Redesigning a minibinder against a cyanobacterial nucleotidyltransferase

The target was a putative nucleotidyltransferase from Cyanophyceae.

Target sequence: MAIQKLPLNRELPIELPPAKMAEFCQRWKVEEFYLFGSVLREDFRPDSDIDVMVKFKPNAGWGLLEIVRMKRELETWLERPVDLITKKAIEQSPNWIRQQEILETAQMIYVAG

Starting minibinder sequence: SEVLRRVRRYLRRKKPRSIDQLIINVAEIVLDVYEEVLGVLGDDFEEEVYEILKRGSRKFKGYFAGEEELDEEEVLKALEEIIEDIERAARQ

Predicted complex (target, then binder):
């Protein structure tokens, strides 16, 4: 498979098989998929939410129902709550300190080729 | 009112960190309530809820596409309208 993947710098506390990630992102028209927040840190707990940031392809056109269904699918897959946000929403955030922290620390898990 | 009760609980337990989180998480609460009611009311109610969600979510579709901006007040008003329409449909 020719899907571009970026190397992980350390072992994540959750399992993200590359083939399943690619299938999910292709089906949901995700151009870029990131993790951020506590899942990337040592203070991640068994009851912590997974913070996910996505950038959709320009032609995705998802409405609210589709986005909620995508979130639920991730929660079923990862077996814990997911906080889903778009990269555009972070880039447009008036809280530039939080914006900078997320964009500088987020780890790209998938990018479309 | 079940939707509103769950939304108030969500807001007390977890403060949304962005407009995206507010929209997505409140909408998930709406769908949870809808799915509980769907099991009782049948296919006609399901079609009506889909139409309510489709109609009420047009503004959010533009927002997620980056074509429209929304502030918190506009988001809450749009979600409240969806909730009210579904609650009204459930009372038939």
């Amino acid at each position: 498979m020719a899907i571009q993947k970026l190397p992980l710098n350390r072992e994540l506390p959750i399992e993200l098989p590359p083939a399943k990630m690619a299938e999910f992102c292709q089906r949901w028209k995700v151009e870029e998929f990131y993790l951020f927040g506590s899942v990337l840190r040592e203070d991640f707990r068994p009851d912590s939410d997974i913070d996910v940031m996505v950038k959709f392809k320009p032609n995705a056109g998802w409405g609210l129902l589709e986005i909620v269904r995508m979130k639920r699918e991730l929660e079923t897959w990862l077996e814990r709550p997911v906080d889903l946000i778009t990269k555009k929403a972070i880039e447009q955030s008036p809280n530039w300190i939080r914006q900078q922290e997320i964009l500088e620390t987020a780890q790209m898990i998938y990018v479309a080729g | 009112s079940e939707v509103l009760r769950r939304v108030r609980r969500y807001l007390r337990r977890k403060k949304p960190r962005s407009i995206d989180q507010l929209i997505i998480n409140v909408a998930e609460i709406v769908l949870d309530v809808y799915e509980e009611v769907l099991g009782v009311l049948g296919d006609d109610f399901e079609e009506e809820v889909y139409e309510i969600l489709k109609r009420g979510s047009r503004k959010f579709k533009g927002y997620f596409a980056g074509e429209e901006e929304l502030d918190e007040e506009e988001v809450l008003k749009a979600l409240e309208e969806i909730i009210e329409d579904i609650e009204r449909a459930a009372r038939q």

All the structures and changes in binding described here were predicted, and none was measured.

The first variant made two swaps, Y50H and F60A, in helix 3 of the starting binder, which served as the baseline. Tyr50 had rested on the target's Leu65, and Phe60 on the target's Leu64. The variant ranked lower, and no reliable bound structure emerged. Losing hydrophobic cover over the two leucines was a plausible cause.

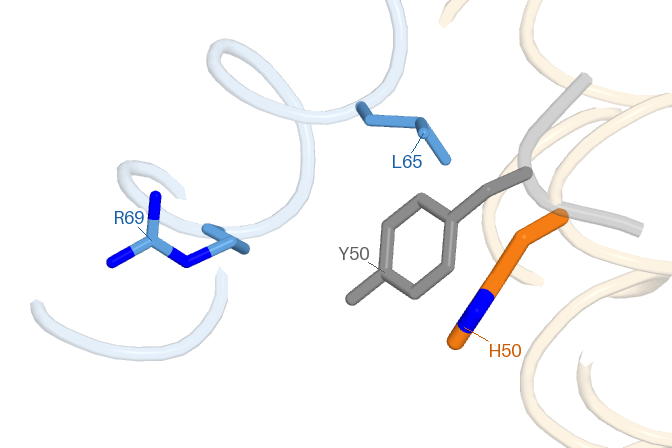
Y50H near target Leu65 and Arg69, with the old side chain in gray, the new one in orange and target residues in blue. Throughout, dashed lines are the polar contacts of just the one model drawn; the text goes by what most predictions agree on, which may be fewer bonds.

Next came E28L and E35D in helix 2. Glu28 had lain against target Val68 and formed salt bridges with Lys71 and Arg72, while Glu35 paired with that same arginine. Predicted affinity decreased, and the binder's placement became uncertain. Leucine cannot form salt bridges, and the shorter Asp35 may have struggled to reach its partner.

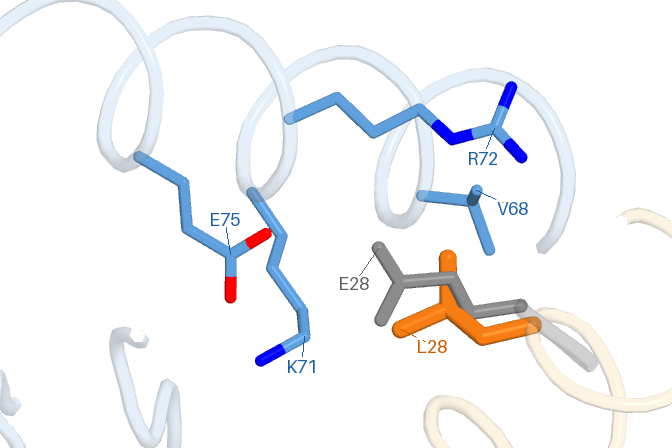
E28L beside target Val68, Lys71, Arg72 and Glu75.

R17P, D20W and E35M were tried together. Arg17, in a binder loop, had paired with target Asp51 and Asp83 and made a backbone hydrogen bond to Arg98. Binder Asp20 had hydrogen-bonded to target Thr86 while touching Ile85 and Ala89, and Glu35 had bridged to target Arg72. This variant underperformed in silico. It gave no dependable complex to inspect, but none of the new side chains could have reproduced the charge pairs.

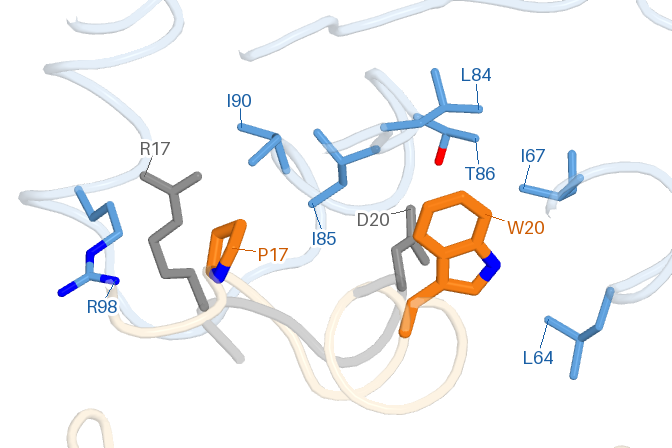
D20W and R17P, with target residues including Ile85, Thr86 and Arg98.

D20Y and E28F put aromatic rings in place of the acids that had engaged target Thr86 and the target's Lys71 and Arg72 pair, respectively. The result ranked below the baseline, without a well-defined binding mode. Bulky, uncharged rings were probably poor substitutes for carboxylates facing these polar groups.

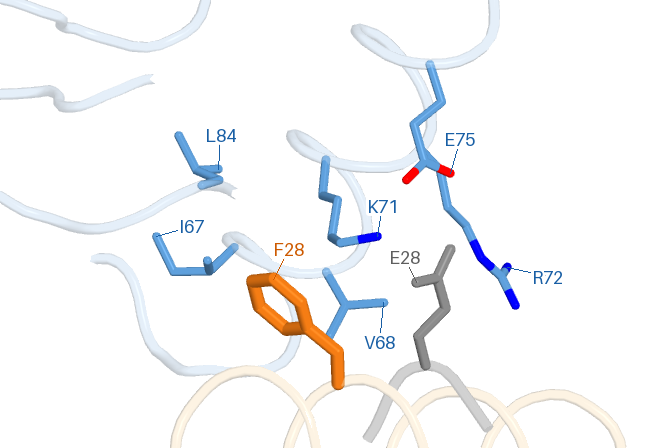
E28F among target residues including Val68, Lys71 and Arg72.

Another variant combined I23Y, A27N and Y50F. Ile23 and Ala27 had both contacted target Leu64, and Tyr50 the adjacent Leu65. Predicted affinity fell, and the binder could not be placed with confidence. Bringing polar groups up against a leucine may have been costly, though the three swaps could not be separated.

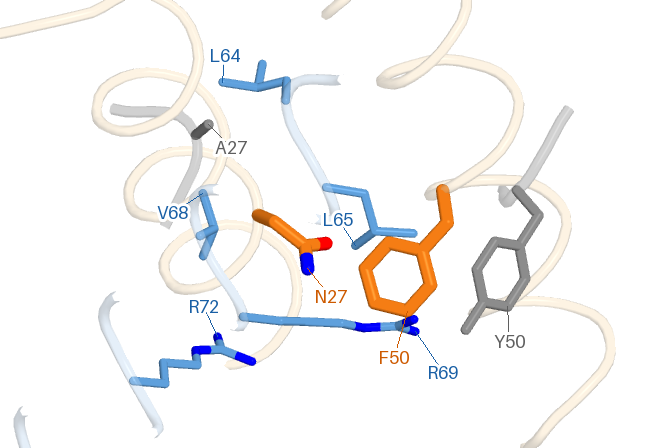
Y50F and A27N near target Leu64, Leu65 and Val68, with the variant laid onto the earlier design's pose.

R17Q, D20V and L31N changed the arginine paired with target Asp51 and Asp83, the aspartate bonded to target Thr86, and a leucine lying on target Val68 and Arg72. The combination ranked lower. With no trustworthy structure, the explanation remained a guess: it gave up polar links at one end of the interface and nonpolar contact at the other.

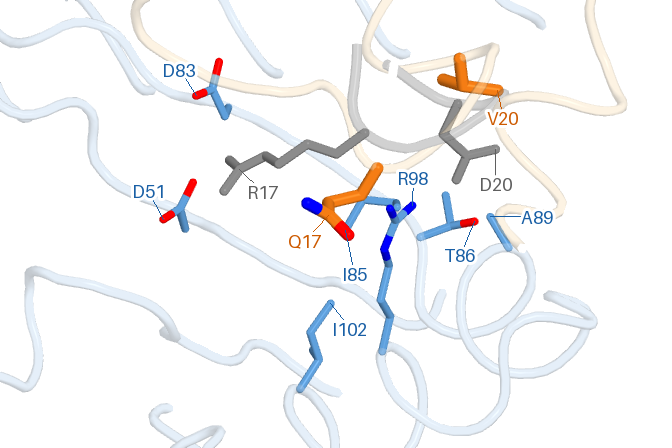
R17Q and D20V, with target residues including Asp51, Asp83, Thr86 and Arg98.

S18D and E28D introduced two aspartates. Ser18 had sat in the binder loop against target Ile85, and Glu28 had reached target Lys71 and Arg72, close to the like-charged Glu75. Predicted affinity increased greatly, and both swaps entered the baseline. Asp18 formed a salt bridge with target Arg98, while Asp28 kept both bridges and added packing and a backbone hydrogen bond with target Arg72. Target Asp83 lost its bridge to binder Arg17 but gained a hydrogen bond from binder Asn25. The new charge pair, a closer fit of the shorter acid, or both could have been responsible.

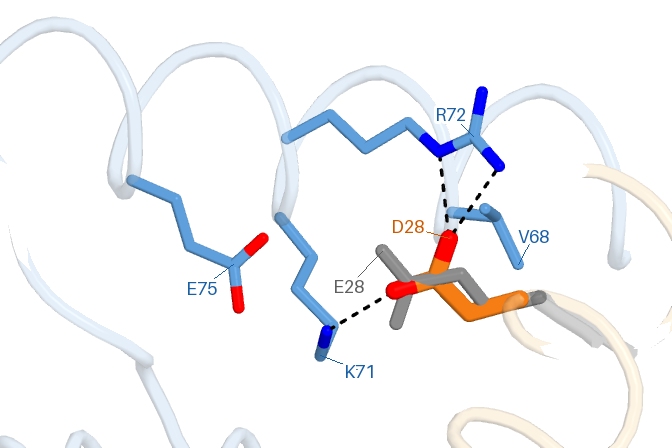
E28D facing target Val68, Lys71, Arg72 and Glu75.

On this new baseline, Q21L and D28W replaced a glutamine touching target Ile85 and the aspartate engaging target Lys71 and Arg72. The variant ranked far lower and yielded no convincing complex. As with the earlier leucine and phenylalanine at position 28, removing the acid from two positive partners was a likely contributor.

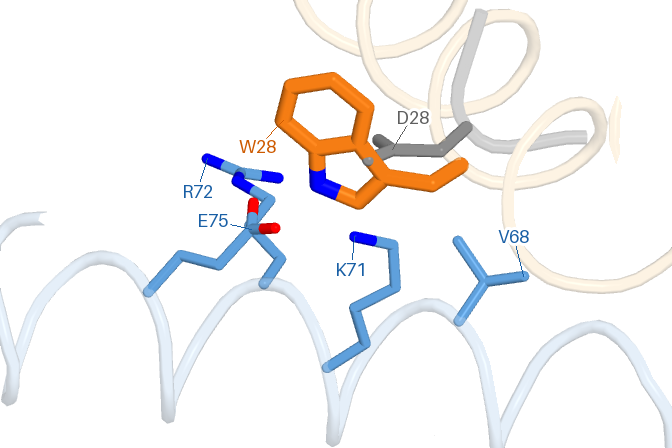
D28W alongside target Val68, Lys71, Arg72 and Glu75.

I24V, E35L and Y50S followed. Ile24 had nestled among target Ile67, Lys71 and Leu84, Glu35 had paired with target Arg72, and Tyr50 had covered target Leu65. There was a large decrease in predicted affinity. Val24 no longer reached Leu84, Leu35 made no stable contact, and Ser50 only grazed Leu65. Binder Asp28 and Leu31 also lost some packing, so several small losses may have added up.

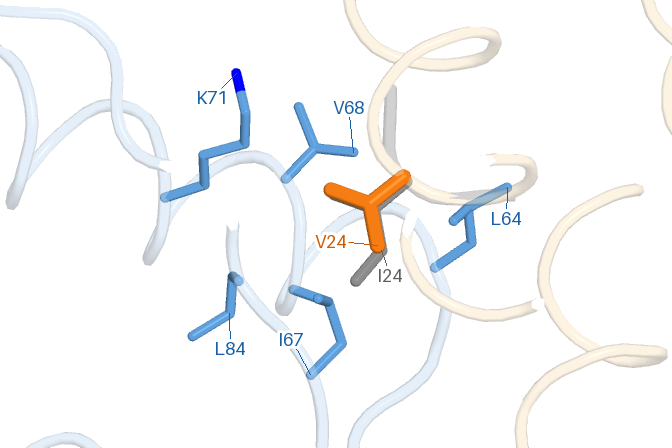
I24V with target residues including Ile67, Lys71 and Leu84.

The next pair was R17Y and L31S. Arg17 now lay against target Arg98 despite their shared charge, and Leu31 spanned target Val68 and Arg72. The pair underperformed by a wide margin in silico. Tyr17 kept the contact with Arg98, but Ser31 lost Val68 and scarcely reached Arg72. Any relief from charge repulsion was apparently outweighed, perhaps by the missing nonpolar surface at position 31.

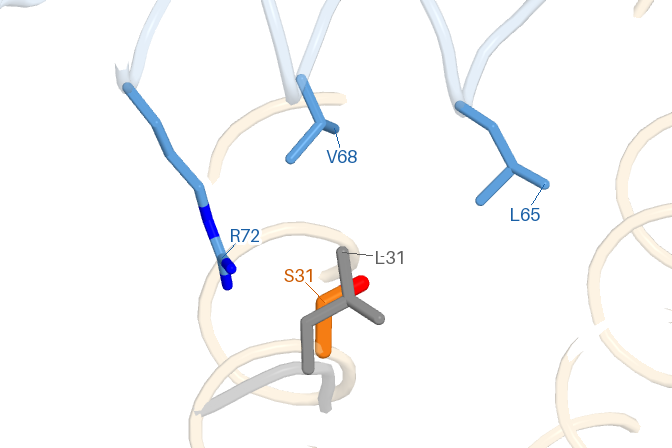
L31S opposite target Leu65, Val68 and Arg72.

D20Y, F60L and K61M altered the aspartate hydrogen-bonded to target Thr86, the phenylalanine on target Leu64, and a lysine against target Gly63. This variant ranked lower. Tyr20 added contact with target Leu84 but made neither the side-chain nor the backbone hydrogen bond to Thr86. Leu60 only brushed Leu64, although Met61 now reached it, and binder Arg17 came away from target Arg98. The extra packing seemingly did not repay these losses.

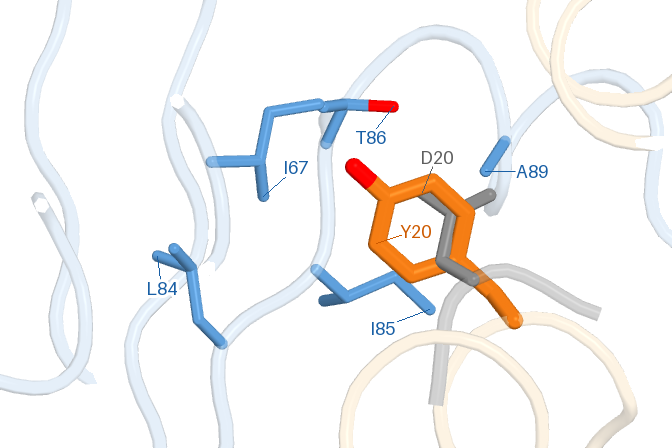
D20Y by target residues including Leu84, Ile85, Thr86 and Ala89.

I23L, A27M and R58Q came next. Ile23 and Ala27 had both faced target Leu64, whereas Arg58 had no consistent partner. The variant outperformed the baseline in silico, and all three swaps were carried forward. Leu23 stayed on Leu64, and Met27 stretched across both Leu64 and target Val68, although binder Asp28 lost its packing against target Arg72. The flexible methionine may have filled space that alanine left empty, but it was not tested alone.

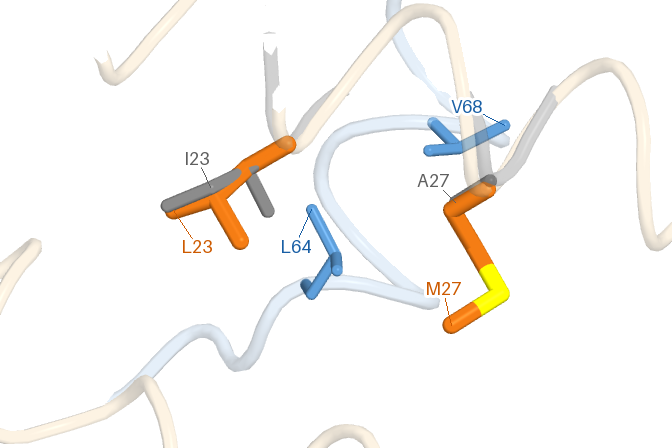
A27M and I23L next to target Leu64 and Val68.

D20G, D28F and F60R touched three parts of the target: Thr86, held by binder Asp20; Lys71 and Arg72, held by binder Asp28; and Leu64, covered by binder Phe60. Predicted affinity decreased sharply, leaving the bound arrangement unresolved. Removing two acids and putting a charge against a leucine could each have done harm.

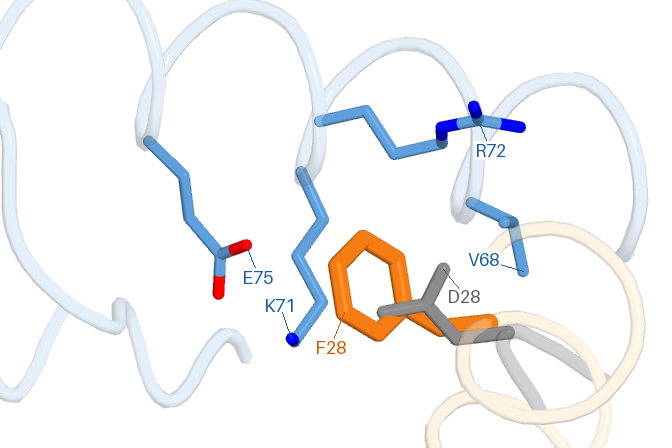
D28F near target Val68, Lys71, Arg72 and Glu75.

K54E and S57G both lay in helix 3, where Lys54 had skimmed target Leu65 and Ser57 had contacted target Leu64 and Leu65. The variant ranked higher and became the baseline. Gly57 made a backbone-to-backbone hydrogen bond with Leu64, possibly because dropping the side chain let the two main chains approach. The contacts offered no obvious benefit from Glu54, which sat near the similarly charged target Glu66. Binder Gln21 also lost its packing against target Asp83.

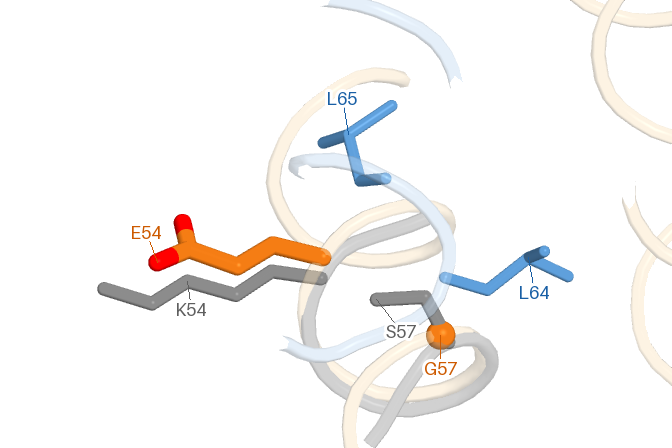
S57G and K54E beside target Leu64 and Leu65.

I24W and L53F enlarged two hydrophobic residues. Ile24 had fitted among target Ile67, Lys71 and Leu84, while Leu53 had only just met target Leu65. The design ranked far below the baseline. Phe53 did settle against Leu65, but Trp24 lost Ile67 and the binder shifted. Binder Tyr34 and Tyr50 gained contact with Leu65, and Leu31 with target Arg69. Meanwhile Asp18 lost its bridge to target Arg98, and Asp20 lost target Ile85 and its bond to the Thr86 backbone. The tryptophan may have been too large, levering that end of the binder away.

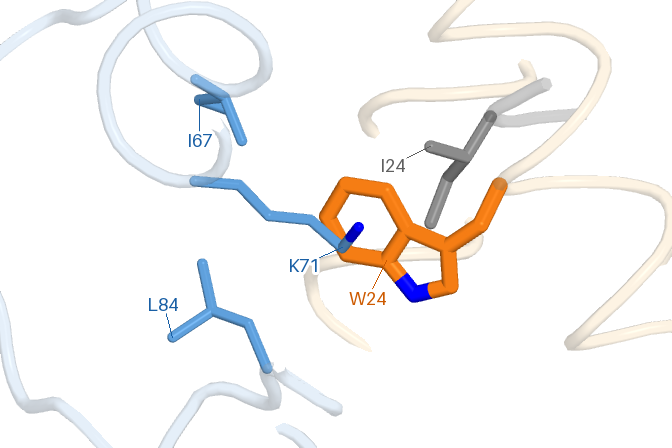
I24W with target Ile67, Lys71 and Leu84, the old binder laid onto the new pose.

L31V and V75A trimmed two side chains. Leu31 had touched target Leu65, Val68 and Arg72, while Val75, in the binder's helix 4, had no lasting contact with the target. Predicted affinity increased, so both swaps were kept. Val31 touched only Arg72, and Ala75 stayed out of the interface, so the contacts did not explain the gain.

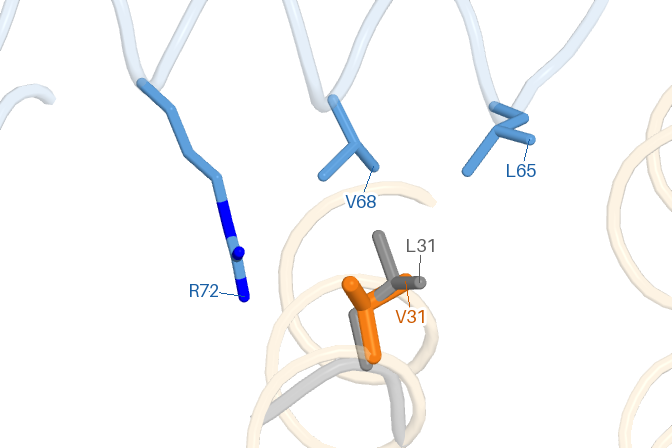
L31V across from target Leu65, Val68 and Arg72.

I24Y and M27W placed aromatic rings on neighboring turns of helix 2. Ile24 had contacted target Ile67, Lys71 and Leu84, and Met27 had covered target Leu64, Leu65 and Val68. In silico, the variant underperformed heavily. Both rings kept those partners, Tyr24 added Leu64 and a hydrogen bond to the Leu84 backbone, and helix 3 gained contacts too. However, binder Asp28 lost its packing on Val68, its bridge to Lys71 and its backbone bond to target Arg72. The added bulk probably disrupted interactions worth more than those it created.

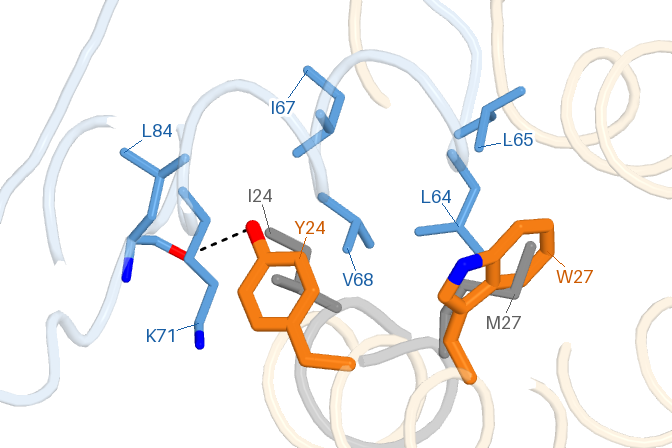
I24Y and M27W among target residues including Leu64, Val68, Lys71 and Leu84.

M27Y was paired with G66T. Met27 had lain over target Leu64, Leu65 and Val68, and Gly66, in a binder loop, had lightly touched target Lys88. Predicted affinity was essentially unchanged, and the baseline stayed. Tyr27 kept the methionine's partners. Binder Thr66 and Tyr63 made backbone hydrogen bonds to Lys88, and binder Gly62 made one to target Trp62, while Leu23 lost contact with Leu64. A ring therefore seemed tolerable at position 27, casting suspicion on position 24 in the preceding variant.

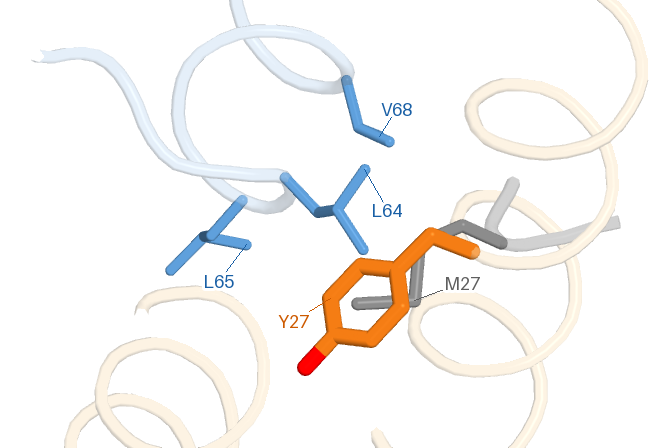
M27Y over target Leu64, Leu65 and Val68.

D18L and L53I replaced the aspartate that touched target Ile85 and bridged to Arg98, along with a leucine resting on target Leu65. The variant ranked about level with the baseline and was not adopted. Leu18 lay against target Ile85 and Ile90, Ile53 kept Leu65, and binder Gln21 gained contact with Ile85. Hydrophobic packing may have made up for the lost salt bridge.

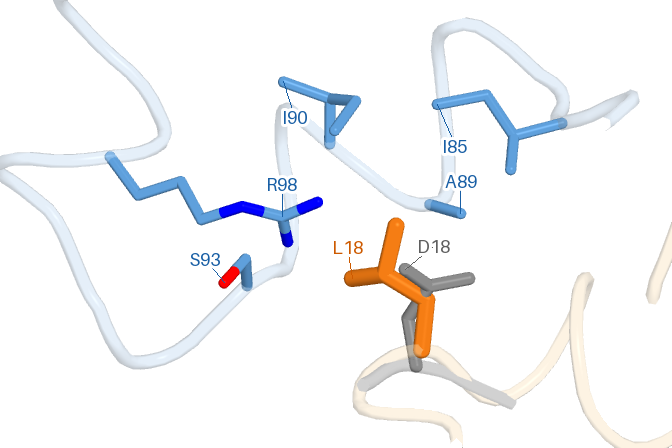
D18L with target residues including Ile85, Ile90 and Arg98.

The best design overall carried S18D, I23L, A27M, E28D, L31V, K54E, S57G, R58Q and V75A. It ranked far higher than the starting binder, and its interface was predicted with confidence.

Final sequence: SEVLRRVRRYLRRKKPRDIDQLLINVMDIVVDVYEEVLGVLGDDFEEEVYEILERGGQKFKGYFAGEEELDEEEALKALEEIIEDIERAARQ

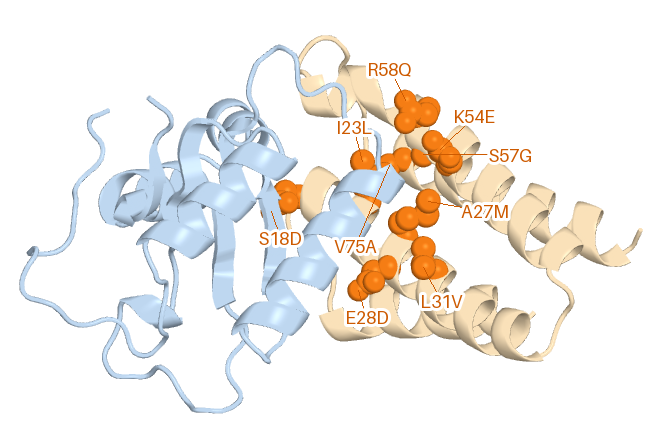
The whole final complex, with the target in pale blue, the binder in pale orange and side chains that differ from the start as orange spheres.

Against this target, the predictions favored a hydrophobic center flanked by acidic anchors, although swaps always came in groups and each position's role was inferred. Binder Asp20 hydrogen-bonded to target Thr86, and binder Asp28 paired with target Lys71 and Arg72, with the binder's Asp32 and Glu35 also engaging that arginine. Every variant that removed the acid at position 20 or 28 ranked lower. Position 18 appeared more forgiving, accepting either an acid for target Arg98 or a leucine for target Ile85 and Ile90.

In the center, the target's Leu64, Leu65, Ile67 and Val68 were best matched by the binder's nonpolar Leu23, Ile24, Met27, Leu53, Phe60 and Phe64, with Gly57 bonding backbone to backbone. Size seemed to matter most at position 24, where variants with smaller or larger residues all ranked far below those with isoleucine. Position 27 tolerated tyrosine as well as methionine, and position 31 suited a compact hydrophobe such as valine. The predictions argued against small polar residues at positions 27 and 31, against giving up the ring of Phe60, and against bulk that gained contacts by displacing the acidic anchors.